User: How does this nanobody sit on its target, an acyltransferase from the Terrabacteria group?

Target: MDINDLLAHLNRGEAVEGGSELHRVMIDGLSGSITIGDGVLIGHNVVLATLNHDIDPRKRSTMHSAPIVIGKNVWIGAKATVVPNVTIGDGAVIAAGAVVTKDVPANVIVGGVPAKIIKKIETSQE

Starting design: QVQLQESGGGSVQAGGSLKLSCAASGRTSGINAMGWFRQAPGQDREFVATILRGGGTVYADSVKGRFTISRDNAKNTGYLQMNSLKPEDTAVYYCAAAEEPQLDIESWFAYWGQGTQVTVSS

The predicted pose of the binder on its target:
Amino acid sequence: MDINDLLAHLNRGEAVEGGSELHRVMIDGLSGSITIGDGVLIGHNVVLATLNHDIDPRKRSTMHSAPIVIGKNVWIGAKATVVPNVTIGDGAVIAAGAVVTKDVPANVIVGGVPAKIIKKIETSQE
Amino acid sequence: QVQLQESGGGSVQAGGSLKLSCAASGRTSGINAMGWFRQAPGQDREFVATILRGGGTVYADSVKGRFTISRDNAKNTGYLQMNSLKPEDTAVYYCAAAEEPQLDIESWFAYWGQGTQVTVSS
């Protein structure tokens, strides 16, 4: 799902197609794409940021965008933040309050600021 | 809210097997993980296993390879198959349900059953 589809769902208060559930998500940076896979659960007050500013104070008005890709069956806890240029692998769990600054592998639990791997999730499905 | 009821506890000889069940009722649509914990007398409650809505599982090291957690979403029921049981598995087993992932996996769980006794004799 691209960001335009996501905004349409949020504006109508509708569930996202494919069984994903989103609760009061803050989308920052409409210039970057956000892809959300099927079965994703996103808690309240999650920030998905695709836009940033230049580190040089003299260039602070300059914006840099990069996408966020969220795989299938990802579970993102309340108040988590995902920064630009992050891919979250299928089945990952993002603990509440985490700040995700790097790609997250499939089927792991991450948490903290910055987020780090806490545990691996075993898949008993074939 | 959510009510959880365990069943399937009992006594078994070491090396035996038991299957625990946990029936969930109430507002079950918000349950994103089901889990099992256990508490032996005089000890802190310890995590055993959890299964996520998507089917992924996490096991405590002490039970990995011997226990299998599963769920039947249509029946709102979770299961814990316990094989190769040891006397140290003797405990009250609690079913639990989670709506929100936290840094500490034990903190995920807001709803708890009343427990079912498992006794493993040598």

Expert: Structures and binding changes here are computed, and none is confirmed by measurement. Numbering is sequential along each chain, without antibody conventions.

The nanobody's CDR3 lies across target Trp75, Val93 and Ile109 and hydrogen-bonds to the backbone of Ala78 and Ala96. CDR1 meets target Leu41 and Trp75, while CDR2 reaches the strand carrying Ile121 and Glu122. Framework Lys64 forms a salt bridge with that glutamate.

User: Each trial builds on the running best. Tell me if N32L is predicted to compromise binding.

Expert: Yes, predicted binding is compromised. In CDR1, leucine touches target Leu41 and Trp75 just as asparagine does, so the contacts don't explain the loss. The starting design stays.

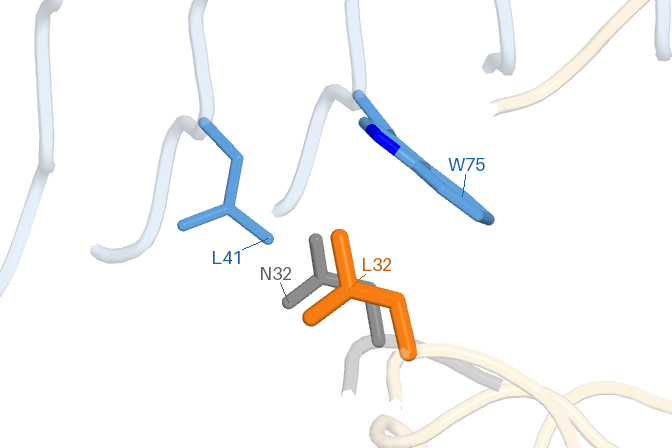
N32L beside target Leu41 and Trp75, with the old side chain gray, the new one orange and target residues blue. Throughout, dashed lines are the polar contacts of just the one model drawn; a bond that most other predictions lack is treated as absent in the text.

User: What is the expected affinity change for L103E?

Expert: A predicted increase. This CDR3 position keeps its contacts with target Gly111 and Ile118, and glutamate adds a hydrogen bond to the Gly112 backbone. Leucine's side chain cannot make that bond, which probably explains the gain. L103E is carried forward.

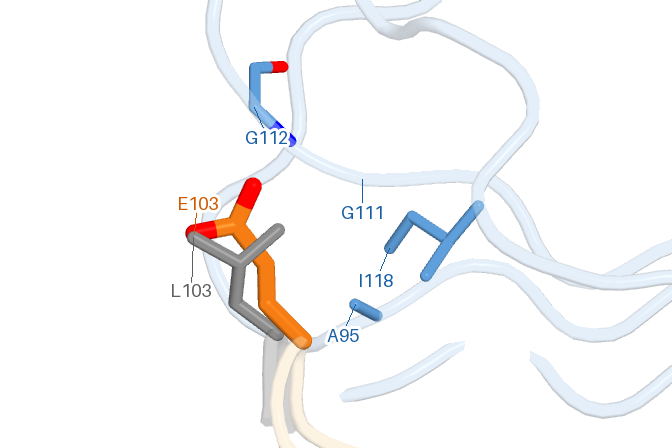
L103E with target Gly111, Gly112 and Ile118.

User: Does P101Y sacrifice binding strength?

Expert: Yes, predicted strength falls sharply, and no reliable bound arrangement emerges. CDR3's Pro101 nestles against target Trp75, Gly77, Val93 and Ala95, with a backbone hydrogen bond to Ala96. Tyrosine may be too bulky, and it gives up proline's rigidity. Proline stays.

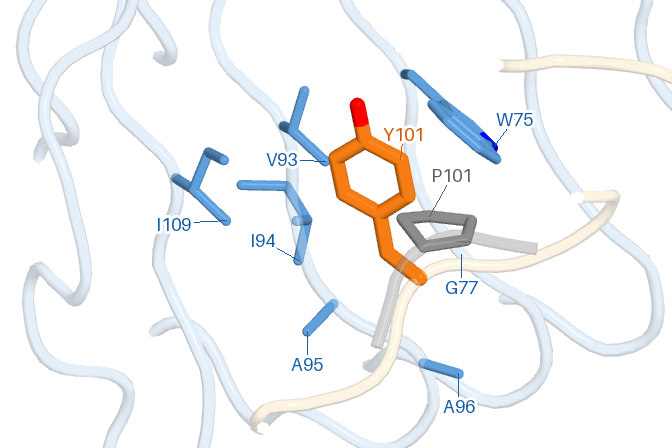
P101Y among target Trp75, Val93, Ala95 and Ala96.

User: State how T57R with P101I alters the modelled interaction.

Expert: It is greatly diminished, with no dependable placement, so both are dropped. CDR2's Thr57 pairs backbone to backbone with target Glu122. Losing Pro101's fit against target Trp75 and Val93 is a plausible cause, but this trial cannot separate the substitutions.

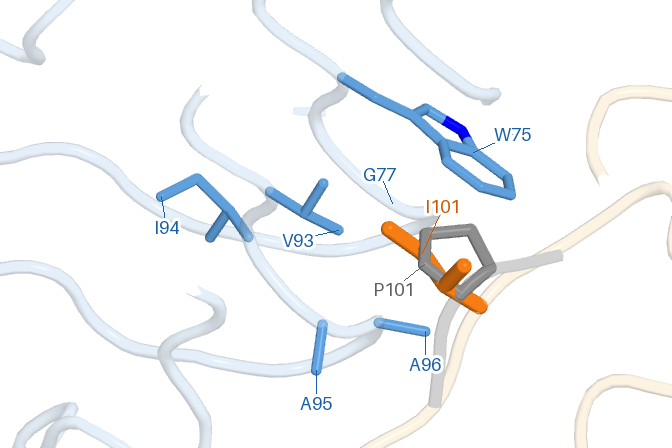
P101I near target Trp75, Val93 and Ala95.

User: Tell me if G56H compromises binding.

Expert: Yes, severely in the prediction, and the binding position becomes uncertain. CDR2's Gly56 only grazes target Ile121 and Glu122. The loop may need glycine's small size or its unusual backbone freedom, so it stays.

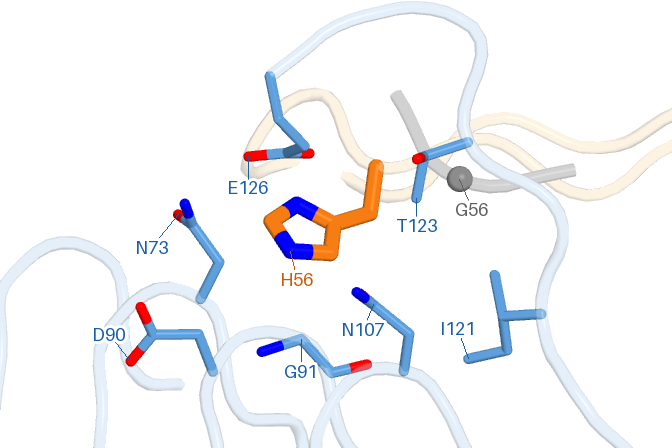
G56H near target Asn73, Asn107 and Ile121.

User: What affinity change is expected for R53N with Q102L?

Expert: None to speak of is predicted. In CDR2, asparagine retains little of arginine's contact with target Leu41. CDR3 position 102 skims target Ala95 and Ala96 either way. Binder Ala33 loses contact with target Trp75, and binder Glu100 its packing against Ala78, at no evident net cost. Neither substitution is kept.

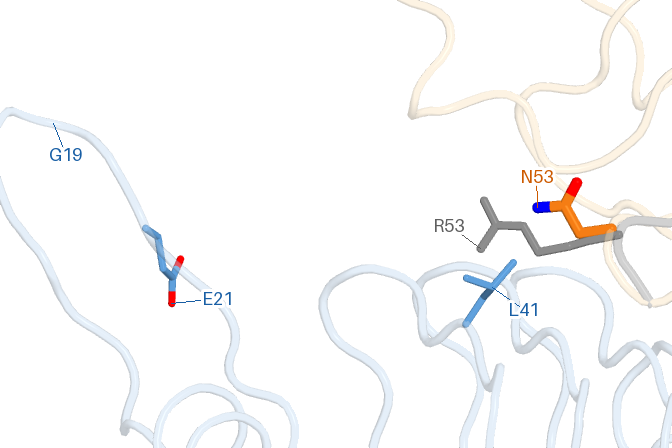
R53N with target Glu21 and Leu41.

User: Does G56F with E100W sacrifice binding strength?

Expert: Yes, heavily by prediction, with no trustworthy complex. CDR3's Glu100 lies against target Gly77, Ala78 and Ala96 and hydrogen-bonds to the Ala78 backbone. Either large ring, replacing this glutamate or binder Gly56, could disrupt the fit. Both are discarded.

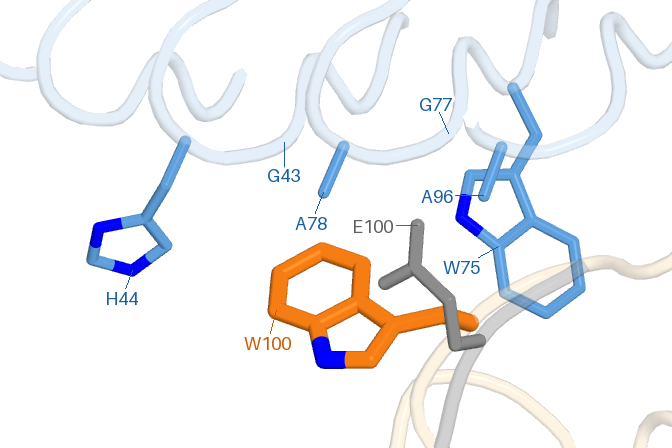
E100W near target Gly77, Ala78 and Ala96.

User: State how V58I alters the interaction.

Expert: It leaves the predicted interaction essentially unaltered. Both side chains rest against target Lys119 and Ile121, so this CDR2 position seems to tolerate an extra carbon without benefiting. Valine remains.

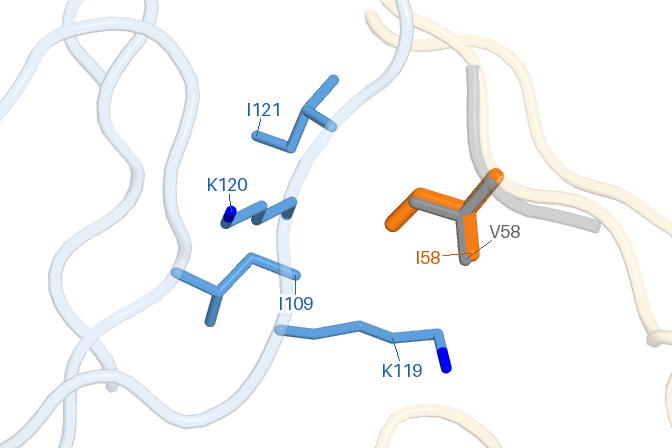
V58I beside target Lys119 and Ile121.

User: Tell me if L52G with G54R compromises binding.

Expert: Yes, predicted binding is badly compromised, and the nanobody has no settled placement. In CDR2, Leu52 contacts target Ile121, while Gly54 has no lasting partner. Removing the hydrophobic side chain or crowding the loop with arginine could be responsible. Neither is retained.

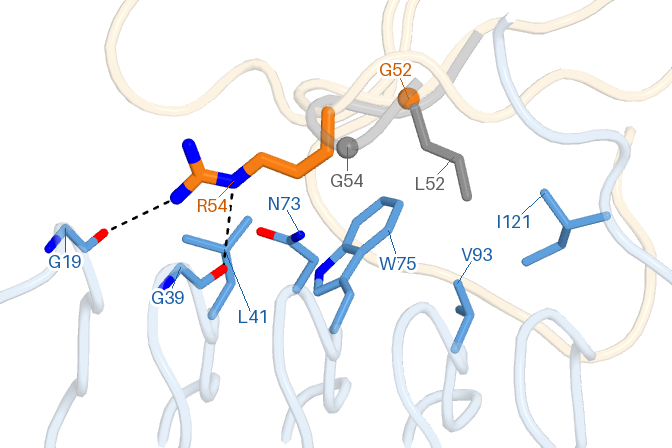
L52G and G54R with target Leu41, Trp75 and Ile121.

User: What is the expected affinity change for G56A with T57L?

Expert: A large predicted decrease, without a credible bound structure. Even alanine restricts the backbone at binder position 56, which might disturb the neighbouring hydrogen bond to target Glu122. Leucine could also contribute. The running best is unchanged.

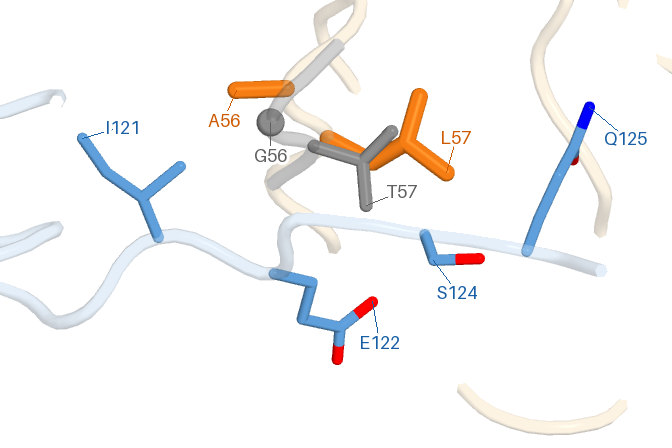
G56A and T57L near target Ile121 and Glu122.

User: Does E100W alone sacrifice binding strength?

Expert: Yes, predicted strength drops steeply. Tryptophan touches target Gly43, abandoning glutamate's contacts and its hydrogen bond to Ala78. Binder Glu103 also loses its contact with target Gly111 and its bond to Gly112, suggesting that CDR3 shifts. Glu100 stays.

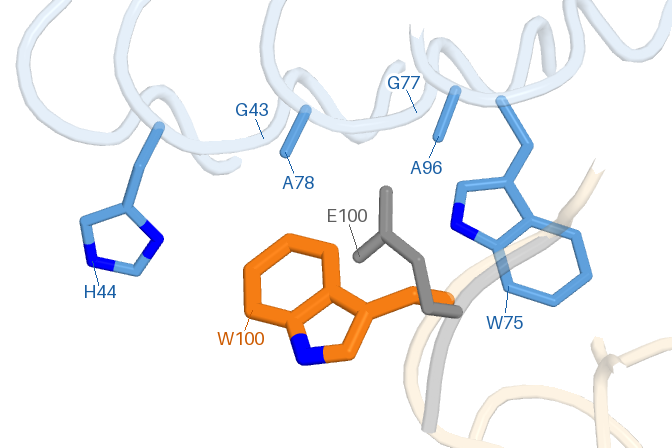
E100W with target Gly43, Gly77 and Ala78.

User: State how W108I alters the interaction.

Expert: The modelled interaction is much diminished, and its geometry is uncertain. CDR3's Trp108 covers target Trp75, Val93 and Ile109. Isoleucine is hydrophobic too, but probably too small to span that patch. Tryptophan is retained.

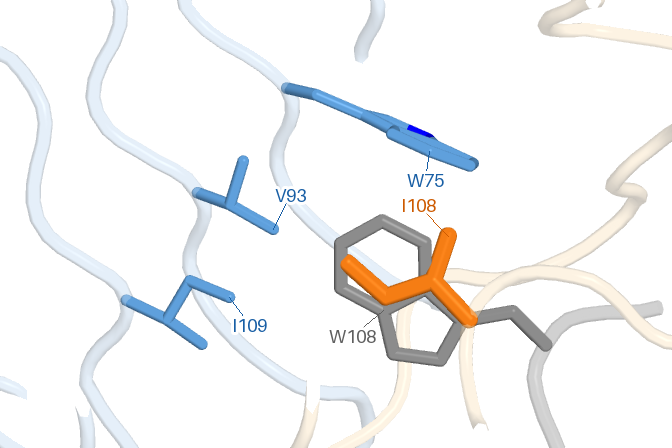
W108I against target Trp75, Val93 and Ile109.

User: Tell me if R53K with Q102T compromises binding.

Expert: It doesn't; it strengthens predicted binding. Lysine gives up arginine's contact with target Leu41 and finds no steady replacement, while threonine, like glutamine, only brushes target Ala95 and Ala96. The contacts don't explain the gain, and neither substitution can be credited alone. Both join the running best.

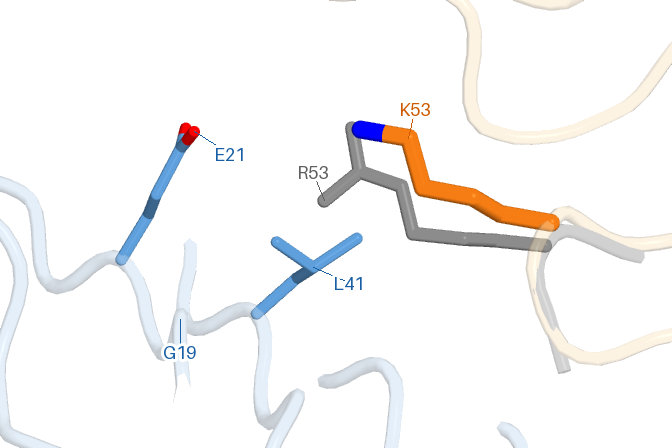
R53K near target Glu21 and Leu41.

User: What affinity change is expected for T57R alone?

Expert: Practically none is predicted. The hydrogen bond to target Glu122 runs between backbones, and arginine preserves it. That points to P101I as the likelier culprit in the earlier pair, although the running best has since changed. Threonine stays.

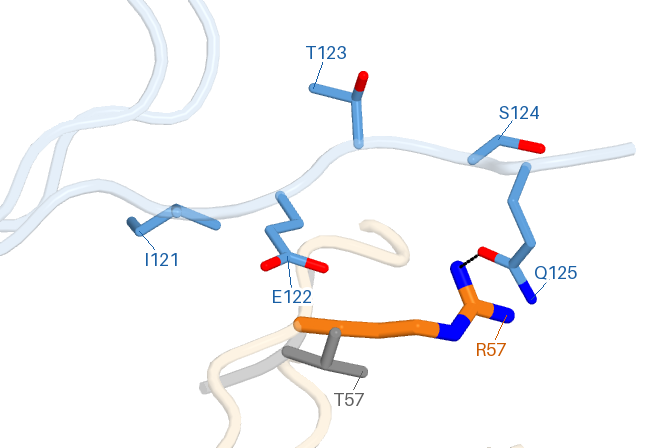
T57R alongside target Ile121 and Glu122.

User: Does N32P sacrifice binding strength?

Expert: No, predicted strength improves. Proline keeps the contacts with target Leu41 and Trp75. Elsewhere, binder Leu52 gains contact with target Val93, and binder Ile105 with target Lys119. Since leucine fared worse here, proline may help by shaping CDR1 more than by being hydrophobic. N32P is carried forward.

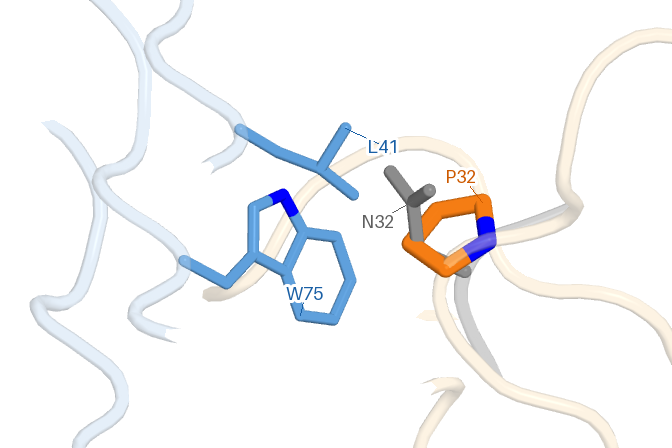
N32P beside target Leu41 and Trp75.

User: State how V58I with E99R alters the interaction.

Expert: The computed interaction is about the same. Isoleucine again meets target Lys119 and Ile121. CDR3 position 99 hardly reaches target Trp75 with either side chain, perhaps explaining why reversing its charge matters little. Neither is adopted.

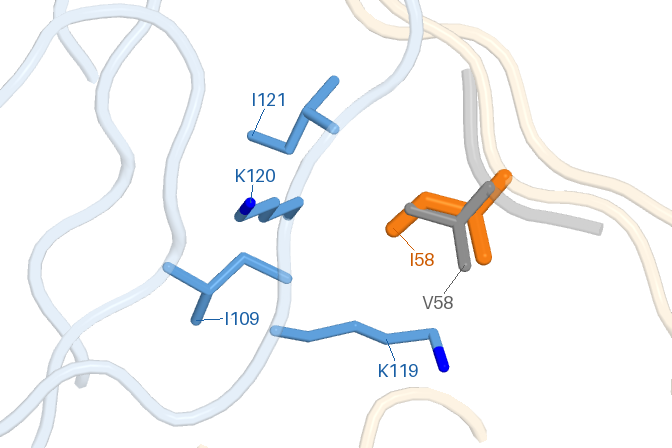
V58I with target Lys119 and Ile121.

User: Tell me if G56W compromises binding.

Expert: Yes, predicted binding is far weaker. Tryptophan reaches target Asn73, Asp90, Gly91 and Thr123 and hydrogen-bonds to Asn107, while binder Lys53 gains a salt bridge to target Glu21 and contact with Leu41. However, binder Leu52 loses target Val93 and Ile121, and binder Val58 loses Lys119. The new contacts apparently come at the cost of CDR2's seating. Glycine stays.

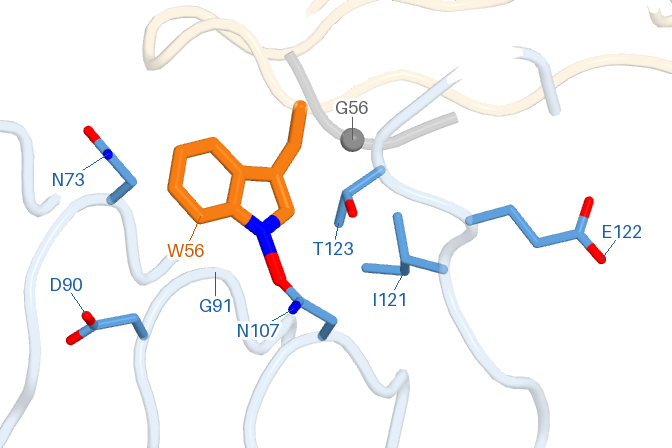
G56W among target Asn73, Asp90, Asn107 and Ile121.

User: Which design is best overall?

Expert: The one carrying N32P, R53K, Q102T and L103E. Its predicted binding is far better than the starting design's, with a confidently modelled interface.

Final design: QVQLQESGGGSVQAGGSLKLSCAASGRTSGIPAMGWFRQAPGQDREFVATILKGGGTVYADSVKGRFTISRDNAKNTGYLQMNSLKPEDTAVYYCAAAEEPTEDIESWFAYWGQGTQVTVSS

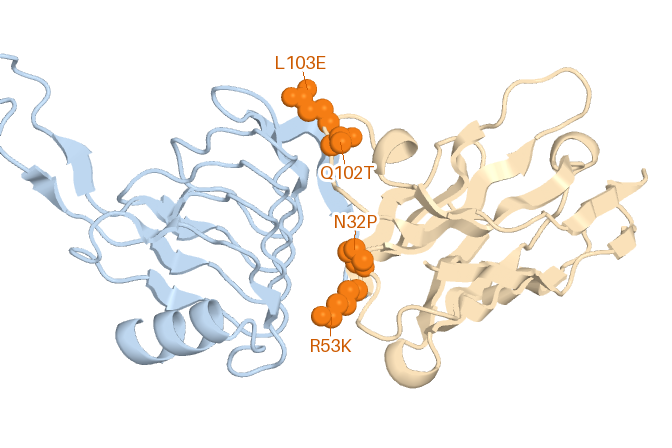
The final complex, with the target pale blue, the binder pale orange and side chains that differ from the start as orange spheres.

User: What does this target want from a binder?

Expert: The predictions favor hydrophobic cover over target Trp75, Val93 and Ile109, supplied by the binder's compact Pro101 and broad Trp108. Binder Leu52, Val58 and Ile105 extend that cover toward target Lys119 and Ile121, and proline suits binder position 32.

Around this patch, they favor hydrogen bonds to the target's backbone: binder Glu100 to Ala78, Glu103 to Gly112, Pro101 to Ala96 and position 57 to Glu122, which also pairs with binder Lys64. Lys53 and Thr102 are favored as a pair, while binder positions 57, 58 and 99 appear to tolerate some change.

They argue against leucine at binder position 32, bulky rings at 100 or 101, shrinking Trp108 and replacing Gly56, where every variant tried, alone or paired, fares far worse.